User: The target is a TusE/DsrC/DsvC family sulfur relay protein from Desulforegula conservatrix, and the binder is an antibody Fv.

Target: MATNVDFQGKTFVVDEDGFLEDFNTYTAEWVDYCKKEEGIETLSDEHWQVINVLQDYYKKNGIAPMVRVLSKLTGFKLKHIYELFPSGPGKGACKMAGLPKPTGCV

Starting design: VH: EVQLVESGGGLVQPGGSLRLSCAASGFRIILYSMNWVRQAPGKGLEWVANIQGLFGDTYYVDSVRGRFTISRDNAKNSLYLQMNSLRAEDTAVYYCAREALGPRSDPDHRFEYWGQGTLVTVSS VL: DIQMTQSPSTLSASVGDRVTITCRASQSISSYLAWYQQKPRKAPKLLIYKASTLQSGVPSRFSGSGSGTEFTLTISSLQPDDFATYYCQQTLTIYTTFGGGTKVEIK

In silico complex, binder last:
């Protein structure tokens, strides 16, 4: 079930869907891996706003926010989140933020 | 365009109180860690206070702890510094500053945007 | 508490000179160091972060180096716009601290 991803000399333990198993193992190399997978050359301030909101929310609440909550907190409509993260708020943004696979976020 | 505009500075007696404001535009203040930095006349920069990220944990330099309170009003997109029990050594220009974003695992507390500053003079 | 010691406190130079400013940390800060330029009655402006990365829009004559406890800011060919006061900042901790400043004056 859990597998390893090797990137730039770091090894990450991921679940069967490629999400980081333990948020506490999140590093800058994880972001670099995920942005390559998304085809994003450089993360903008808007990318970081989404990632940091997800991480802050997860640290506080133990779960990822629902998409409606993420949209409210960032001020970004869902369409704009897909423009930033082509794989969407779940497989794109939550994964890149190092969150475990969300139950309510797609 | 990112802008930060401080206000509320002025002349106050020792032991008095003053509230500084920093109006932010071009970004949503709740999405950033925000800081106050002061500079006494002819002196260097001194970090004063920080309010962190989405949930707003606060941090202070020792010399102001218990006397100053950093806060923000997300609806008004504004940062505040409530200064109580003011002393002569608090005389300075006060800047608000926006901290850069980046990976939480690699914190780099650099300040990319600054306001113009507001002067606080604590004198009899 | 991480203390930052900056030298020299004042430096006189001419346009075209190579200028070097040093900053020392009381303990290792890895590469978590920023440099700022401040002109009279103006807010500081970020020049360099992570010891050596140039902020967008900053001229390439500015460069930074160092890690651990010793850091330098270099201006390869001083321009009239560069006469200002420069500050280093350790950015490792939330309790961030600045160096005492270096005033670069025209001579």
């Amino acid at each position: 079930m859990a597998t390893n991803v090797d990137f730039q000399g770091k090894t990450f333990v991921v679940d069967e869907d490629g999400f980081l198993e333990d948020f506490n193992t999140y590093t800058a190399e994880w972001v670099d891996y995920c942005k390559k997978e998304e085809g994003i050359e450089t993360l903008s301030d808007e990318h970081w706003q989404v990632i940091n909101v997800l991480q802050d929310y997860y640290k506080k609440n133990g779960i990822a926010p629902m998409v409606r909550v993420l949209s409210k907190l960032t001020g970004f409509k869902l369409k704009h989140i897909y423009e930033l993260f082509p794989s969407g708020p779940g497989k794109g943004a939550c994964k890149m933020a190092g969150l475990p696979k969300p139950t309510g976020c797609v | 365009e990112v802008q930060l505009v401080e206000s509320g500075g002025g002349l106050v007696q020792p032991g008095g109180s003053l509230r500084l404001s920093c109006a932010a535009s071009g970004f949503r203040i709740i999405l950033y860690s925000m800081n106050w930095v002061r500079q006494a006349p002819g002196k260097g920069l001194e970090w004063v206070a920080n309010i962190q990220g989405l949930f707003g944990d606060t941090y202070y330099v020792d010399s102001v702890r218990g006397r100053f309170t950093i806060s923000r009003d997300n609806a008004k997109n504004s940062l505040y510094l409530q200064m109580n029990s003011l002393r002569a050594e608090d005389t300075a220009v006060y800047y608000c500053a926006r901290e850069a974003l980046g990976p939480r695992s690699d914190p780099d507390h650099r300040f990319e945007y600054w306001g113009q500053g507001t002067l606080v003079t604590v004198s009899s | 508490d991480i203390q930052m010691t900056q030298s020299p406190s004042t430096l006189s130079a001419s346009v075209g000179d190579r200028v070097t400013i040093t900053c020392r940390a009381s303990q290792s800060i890895s590469s978590y160091l920023a440099w700022y330029q401040q002109k009279p009655r103006k807010a500081p402006k970020l020049l360099i972060y992570k010891a050596s990365t140039l902020q967008s829009g900053v001229p390439s004559r500015f460069s930074g180096s160092g890690s651990g406890t010793e850091f330098t800011l270099t201006i390869s060919s001083l321009q009239p716009d560069d006469f200002a006061t420069y500050y280093c900042q350790q950015t490792l901790t939330i309790y961030t601290t600045f160096g005492g400043g270096t005033k670069v004056e025209i001579k």

How does this design sit on the target?

Model: The heavy-chain loops lie against a mostly helical surface. In CDR-H1, heavy Leu31 and Tyr32 meet target Gln49, while heavy Arg28 hydrogen-bonds to the backbone of target Leu73 and Thr74. In CDR-H2, heavy Leu54 and Phe55 rest against target Asp56 and Tyr57. In CDR-H3, heavy Leu101 and Pro103 cover target Trp48, and heavy Arg98 and Arg104 form salt bridges with target Asp45 and Asp56, respectively.

Numbering runs sequentially along each chain. All structures and changes in binding described here are computed, not measured.

User: What does heavy Leu31Phe do?

Model: Predicted affinity is higher. The leucine touches target Gln49 and Thr74; phenylalanine keeps both and also reaches target Val53. Its broad, flat ring probably fits this patch better, although heavy Arg28 and Tyr32 give up some contact. This variant becomes the parent sequence, the basis for further substitutions and comparisons.

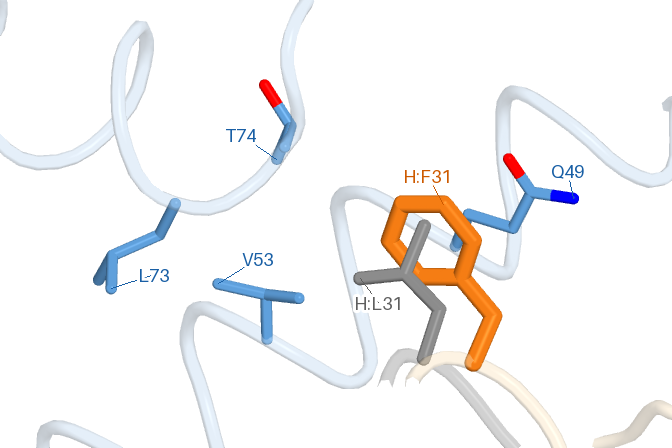
Heavy Leu31Phe, with the old side chain gray, the new one orange, and target Gln49, Val53, Leu73 and Thr74 blue. These views use one predicted model apiece and draw its polar contacts as dashes; some don't hold up in repeat predictions, and the text doesn't count them.

User: What about heavy Phe31Ser/Phe55Tyr?

Model: This pair has lower predicted affinity and is set aside. Serine hydrogen-bonds to target Gln49 but no longer reaches target Val53 or Thr74. Tyrosine stays against target Tyr57 and Lys60 and adds a hydrogen bond to target Asn61. The new polar bonds may not repay the lost nonpolar contact, though the two effects cannot be separated.

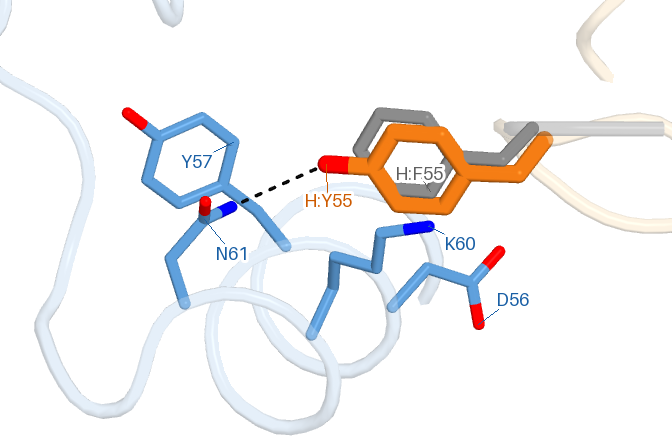
Heavy Phe55Tyr with target Asp56, Tyr57, Lys60 and Asn61.

User: And heavy Pro103Val, in CDR-H3?

Model: Predicted affinity is much lower, so proline stays. Valine keeps the contact with target Trp48 and adds target Tyr26, and other residues gain contacts too, although heavy Leu54 leaves target Tyr57. That hardly explains so large a drop. Proline restricts the backbone and may hold the loop in a useful shape.

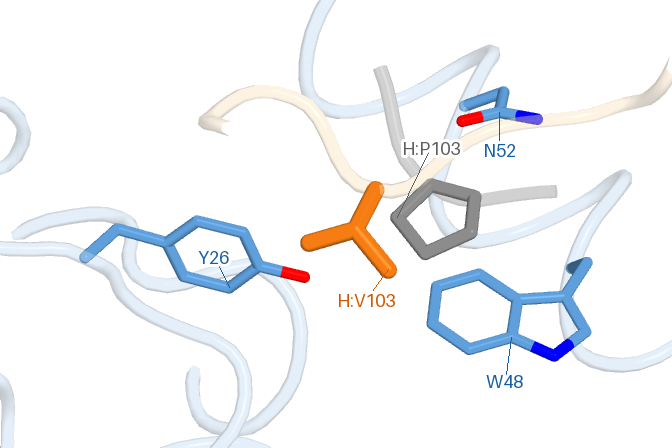
Heavy Pro103Val beside target Tyr26, Trp48 and Asn52.

User: How does heavy Phe31Tyr/Gly102Lys compare?

Model: Predicted affinity is about the same, and the parent sequence stands. Tyrosine preserves the ring's contacts and hydrogen-bonds to the backbone of target Leu73 and Thr74, while heavy Arg28 loses its bond there. Lysine makes only the backbone hydrogen bond to target Asn52 that glycine already provides. Gains and losses may simply cancel.

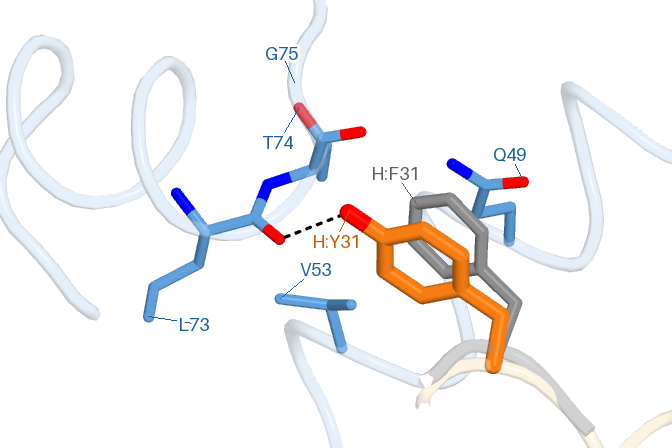
Heavy Phe31Tyr among target Gln49, Val53, Leu73 and Thr74.

User: What happens with heavy Tyr32Leu?

Model: The variant has much lower predicted affinity and is dropped. This CDR-H1 tyrosine only grazes target Asp45 and Gln49, and leucine just brushes the latter. However, heavy Arg28 and Phe31 both lose target Thr74, and heavy Leu101 loses target Trp48. The tyrosine may therefore support its neighbours, a role that a regained salt bridge between heavy Arg98 and target Asp45 apparently cannot offset.

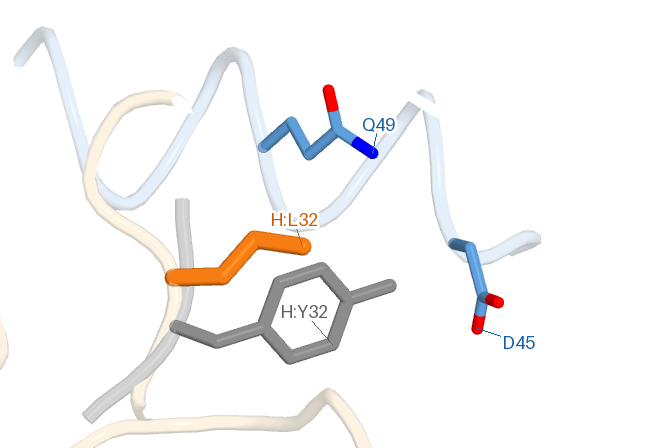
Heavy Tyr32Leu near target Asp45 and Gln49.

User: What about heavy Ser105Val/light Gln55Glu?

Model: Together they give higher predicted affinity, and both enter the parent sequence. The serine in CDR-H3 touches target Tyr26; valine touches target Thr27 as well, and heavy Tyr32 gains a hydrogen bond to target Asp45. Light position 55, in CDR-L2, has no lasting contact with the target either way. A nonpolar side chain plausibly suits the target's aromatic ring, but neither substitution can be credited alone.

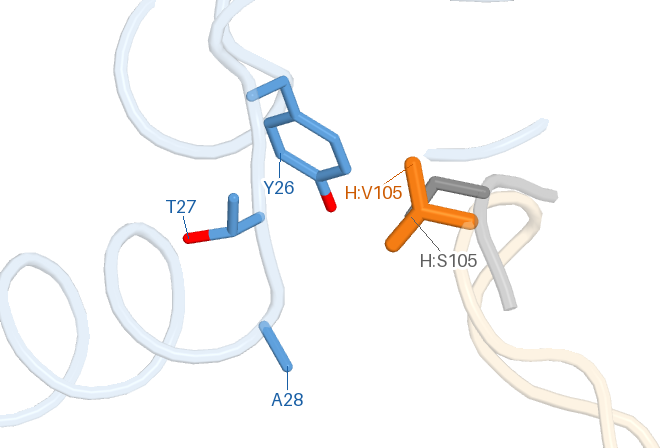
Heavy Ser105Val alongside target Tyr26, Thr27 and Ala28.

User: And heavy Gly53Ala, in CDR-H2?

Model: Predicted affinity is higher, and alanine is carried forward. Like glycine, it only skims target Asp56, so the benefit looks indirect. Heavy Leu54 trades target Asp56 for Val53, heavy Tyr32 moves its hydrogen bond from target Asp45 to Gln49, and heavy Pro103 reaches target Tyr26. Being less flexible than glycine, alanine may settle the loop with its leucine on a more hydrophobic spot.

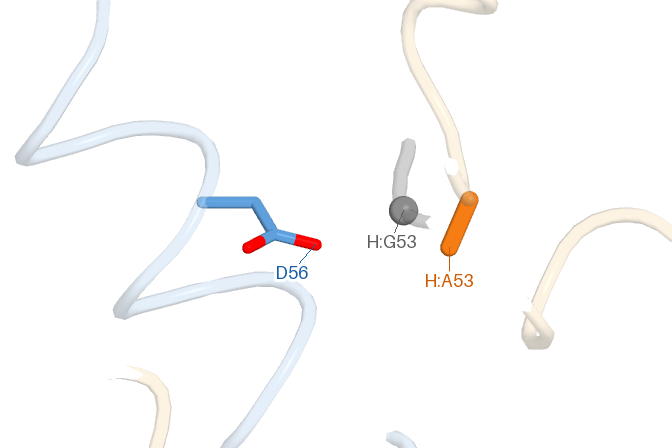
Heavy Gly53Ala near target Asp56.

User: What does heavy Arg28Lys do?

Model: It leaves predicted affinity essentially unchanged, and arginine is retained. The arginine hydrogen-bonds to the backbone of target Thr74, whereas lysine scarcely reaches that residue. This suggests the bond contributes little.

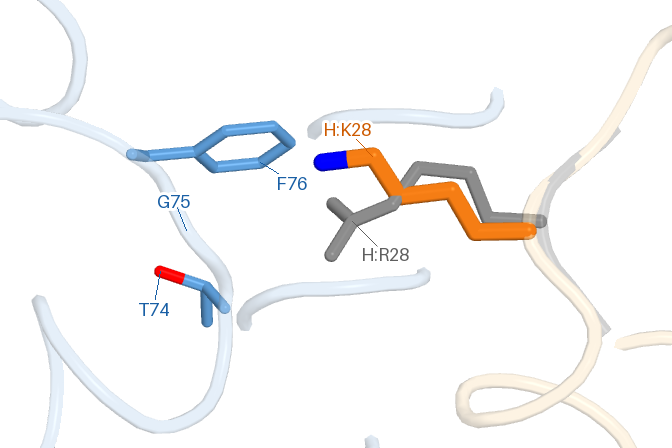
Heavy Arg28Lys with target Thr74, Gly75 and Phe76.

User: And heavy Arg104Gly?

Model: Predicted affinity is far lower, so the parent sequence is kept. Arginine lies along target Asn52, Gln55 and Asp56, with a hydrogen bond to the asparagine and a salt bridge to the aspartate, while its backbone bonds to target Gln55 and Lys59. Glycine leaves only glancing contacts, and heavy residues 101 to 103 each lose an interaction too. The arginine appears to anchor the loop.

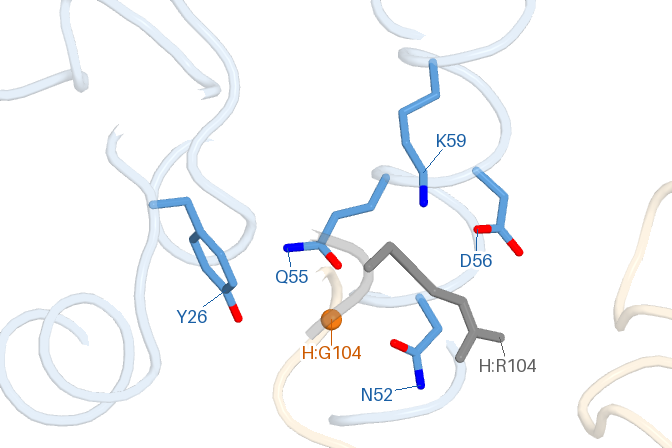
Heavy Arg104Gly facing target Asn52, Gln55, Asp56 and Lys59.

User: How does heavy Phe31Ile fare?

Model: With isoleucine, predicted affinity is lower, and phenylalanine remains. Both touch target Gln49, Val53 and Thr74, so the identity of their partners does not explain the difference. A flat ring may fit more closely than a branched chain. Elsewhere the changes are mixed: heavy Arg28 gains contact with target Thr74 and Gly75, while heavy Leu101 loses target Asp45.

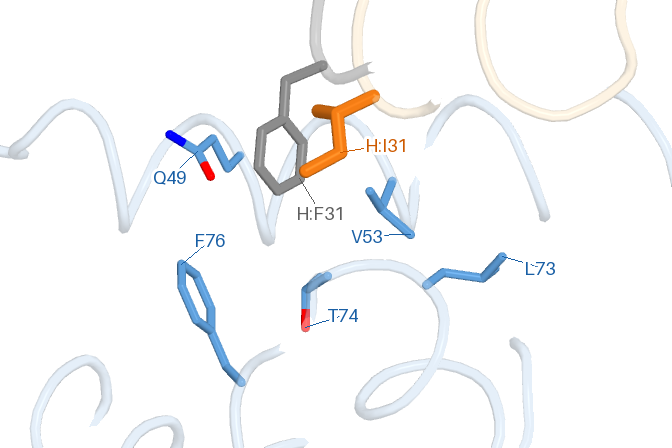
Heavy Phe31Ile among target Gln49, Val53, Thr74 and Phe76.

User: What about heavy Phe31Glu?

Model: Predicted affinity is much lower, and the variant is discarded. Its placement on the target is too uncertain for new contacts to be described. A likely difficulty is that a carboxylate, which is costly to remove from water, replaces a ring lying against hydrophobic target Val53.

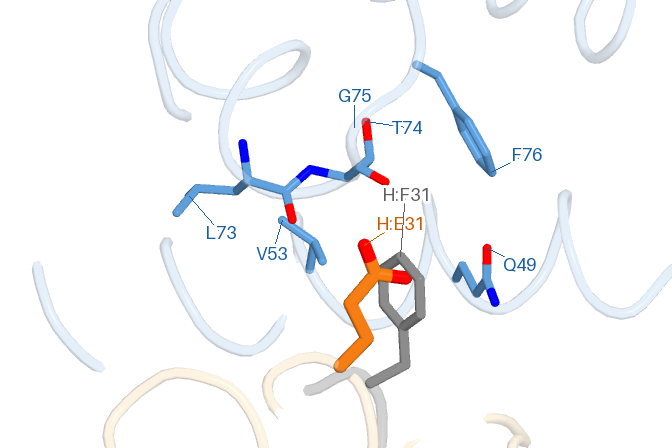
Heavy Phe31Glu with target Gln49, Val53, Leu73 and Thr74.

User: What comes of heavy Phe55Trp/Val105Phe?

Model: The pair gives far lower predicted affinity, and neither is kept. Tryptophan retains target Asp56, Tyr57 and Lys60 and adds a hydrogen bond to the aspartate's backbone. The new phenylalanine extends beyond valine's partners, target Phe23 and Tyr26, to target Gln55, Lys59 and Leu99. Meanwhile, heavy Leu54 loses target Leu73 and heavy Leu101 loses target Gln49. Extra bulk at either site may unseat the rest of the interface.

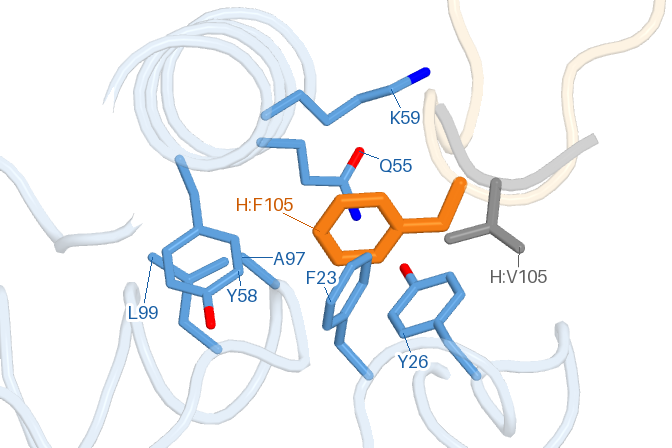
Heavy Val105Phe with target Phe23, Tyr26, Gln55, Lys59 and Leu99.

User: And heavy Arg104Tyr?

Model: Predicted affinity is much lower, so arginine stays. Tyrosine rests against target Gln55 and Lys59 and keeps a backbone hydrogen bond to the glutamine. Gone are the salt bridge to target Asp56 and the bonds to target Asn52 from both this side chain and heavy Gly102. Taken with the glycine variant, this suggests that size cannot replace arginine's charge and hydrogen bonding.

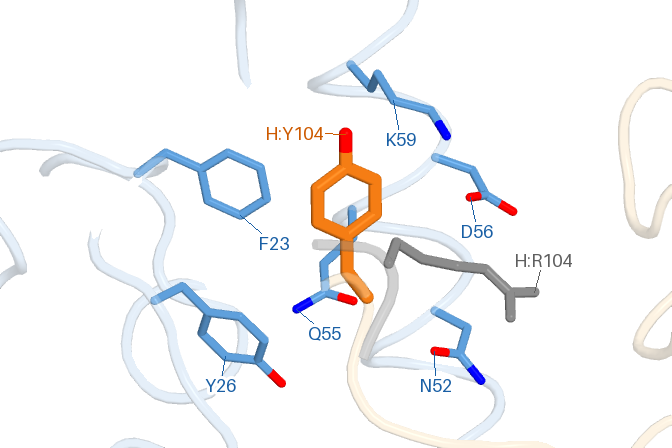
Heavy Arg104Tyr beside target Asn52, Gln55, Asp56 and Lys59.

User: What does heavy Leu54Trp do?

Model: It makes predicted affinity far lower and is not adopted. Tryptophan meets target Val53 and Leu73 just as leucine does, but heavy Pro103 leaves target Tyr26, and heavy Arg104 loses some of its contact with target Gln55 and Asp56. The larger ring may disturb the seating of CDR-H3.

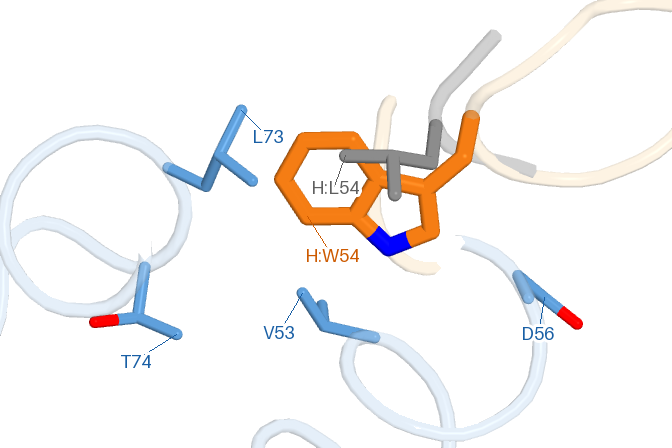
Heavy Leu54Trp with target Val53, Asp56, Leu73 and Thr74.

User: How about heavy Leu101Phe?

Model: Here predicted affinity is much lower, and leucine is retained. Either side chain touches target Asp45, Trp48 and Gln49. With phenylalanine, though, heavy Phe31 loses target Val53, heavy Tyr32 its bond to target Gln49, and heavy Leu54 its contact with target Leu73. The ring may act as a wedge that shifts the other loops.

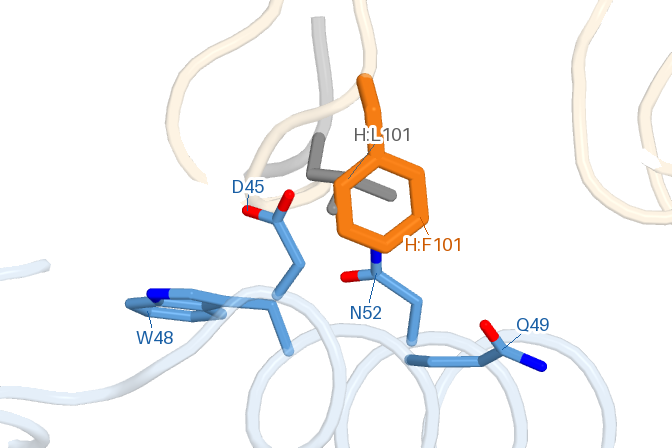
Heavy Leu101Phe against target Asp45, Trp48, Gln49 and Asn52.

User: And heavy Arg28Lys/Phe55Thr?

Model: Predicted affinity is lower, leaving the parent sequence unchanged. Lysine lacks arginine's bond to target Thr74. Threonine only brushes target Asp56, where phenylalanine spans target Asp56, Tyr57 and Lys60. Since heavy Arg28Lys alone makes little difference, loss of the ring is the likelier cause.

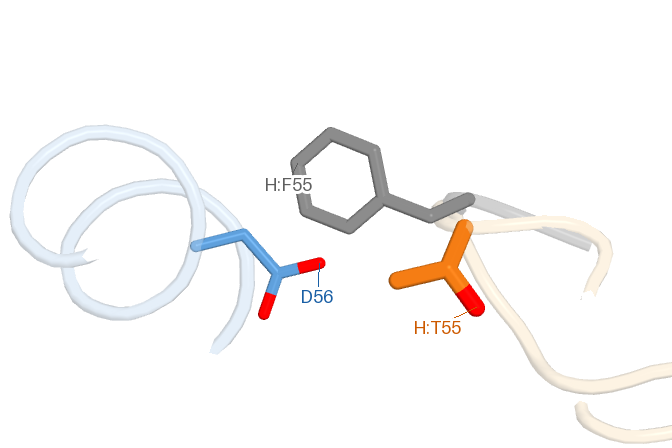
Heavy Phe55Thr near target Asp56, with the old binder laid onto the new pose.

User: Which design is best overall?

Model: It carries heavy Leu31Phe/Gly53Ala/Ser105Val and light Gln55Glu. Its predicted affinity is much higher than the starting design's, and its interface is modelled with confidence.

Final design: VH: EVQLVESGGGLVQPGGSLRLSCAASGFRIIFYSMNWVRQAPGKGLEWVANIQALFGDTYYVDSVRGRFTISRDNAKNSLYLQMNSLRAEDTAVYYCAREALGPRVDPDHRFEYWGQGTLVTVSS VL: DIQMTQSPSTLSASVGDRVTITCRASQSISSYLAWYQQKPRKAPKLLIYKASTLESGVPSRFSGSGSGTEFTLTISSLQPDDFATYYCQQTLTIYTTFGGGTKVEIK

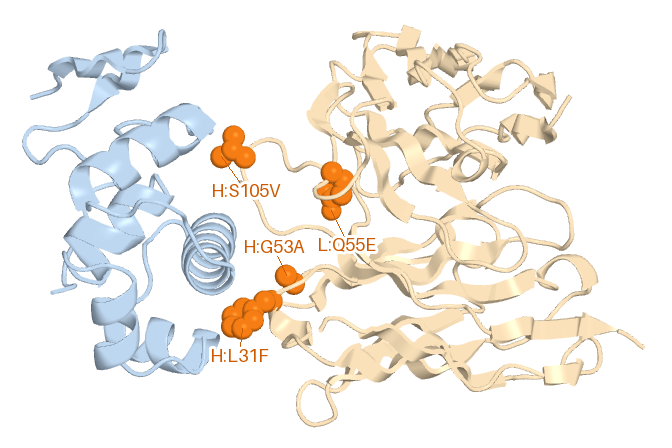
The final complex, with the target pale blue, the binder pale orange, and side chains that differ from the start as orange spheres.

User: What does this target want from a binder?

Model: The predictions favor a charged anchor among closely fitted nonpolar side chains. The anchor is heavy Arg104, engaging target Asn52 and Asp56. Aromatic rings suit heavy 31, over target Gln49, Val53 and Thr74, and heavy 55, against target Tyr57 and Lys60. Leucine suits heavy 54, beside target Val53 and Leu73, and heavy 101, on target Trp48. Heavy Tyr32, Ala53 and Pro103 are also favored, probably for shaping the loops. Heavy Val105, by target Phe23 and Tyr26, is supported only together with light Glu55, while heavy 28 accepts arginine or lysine.

The predictions argue against replacing the anchor, putting an acidic or aliphatic residue at heavy 31, swapping either leucine for a larger ring, or enlarging heavy 55 and 105 together. Added local contact is a poor guide here unless the rest of the interface stays in place.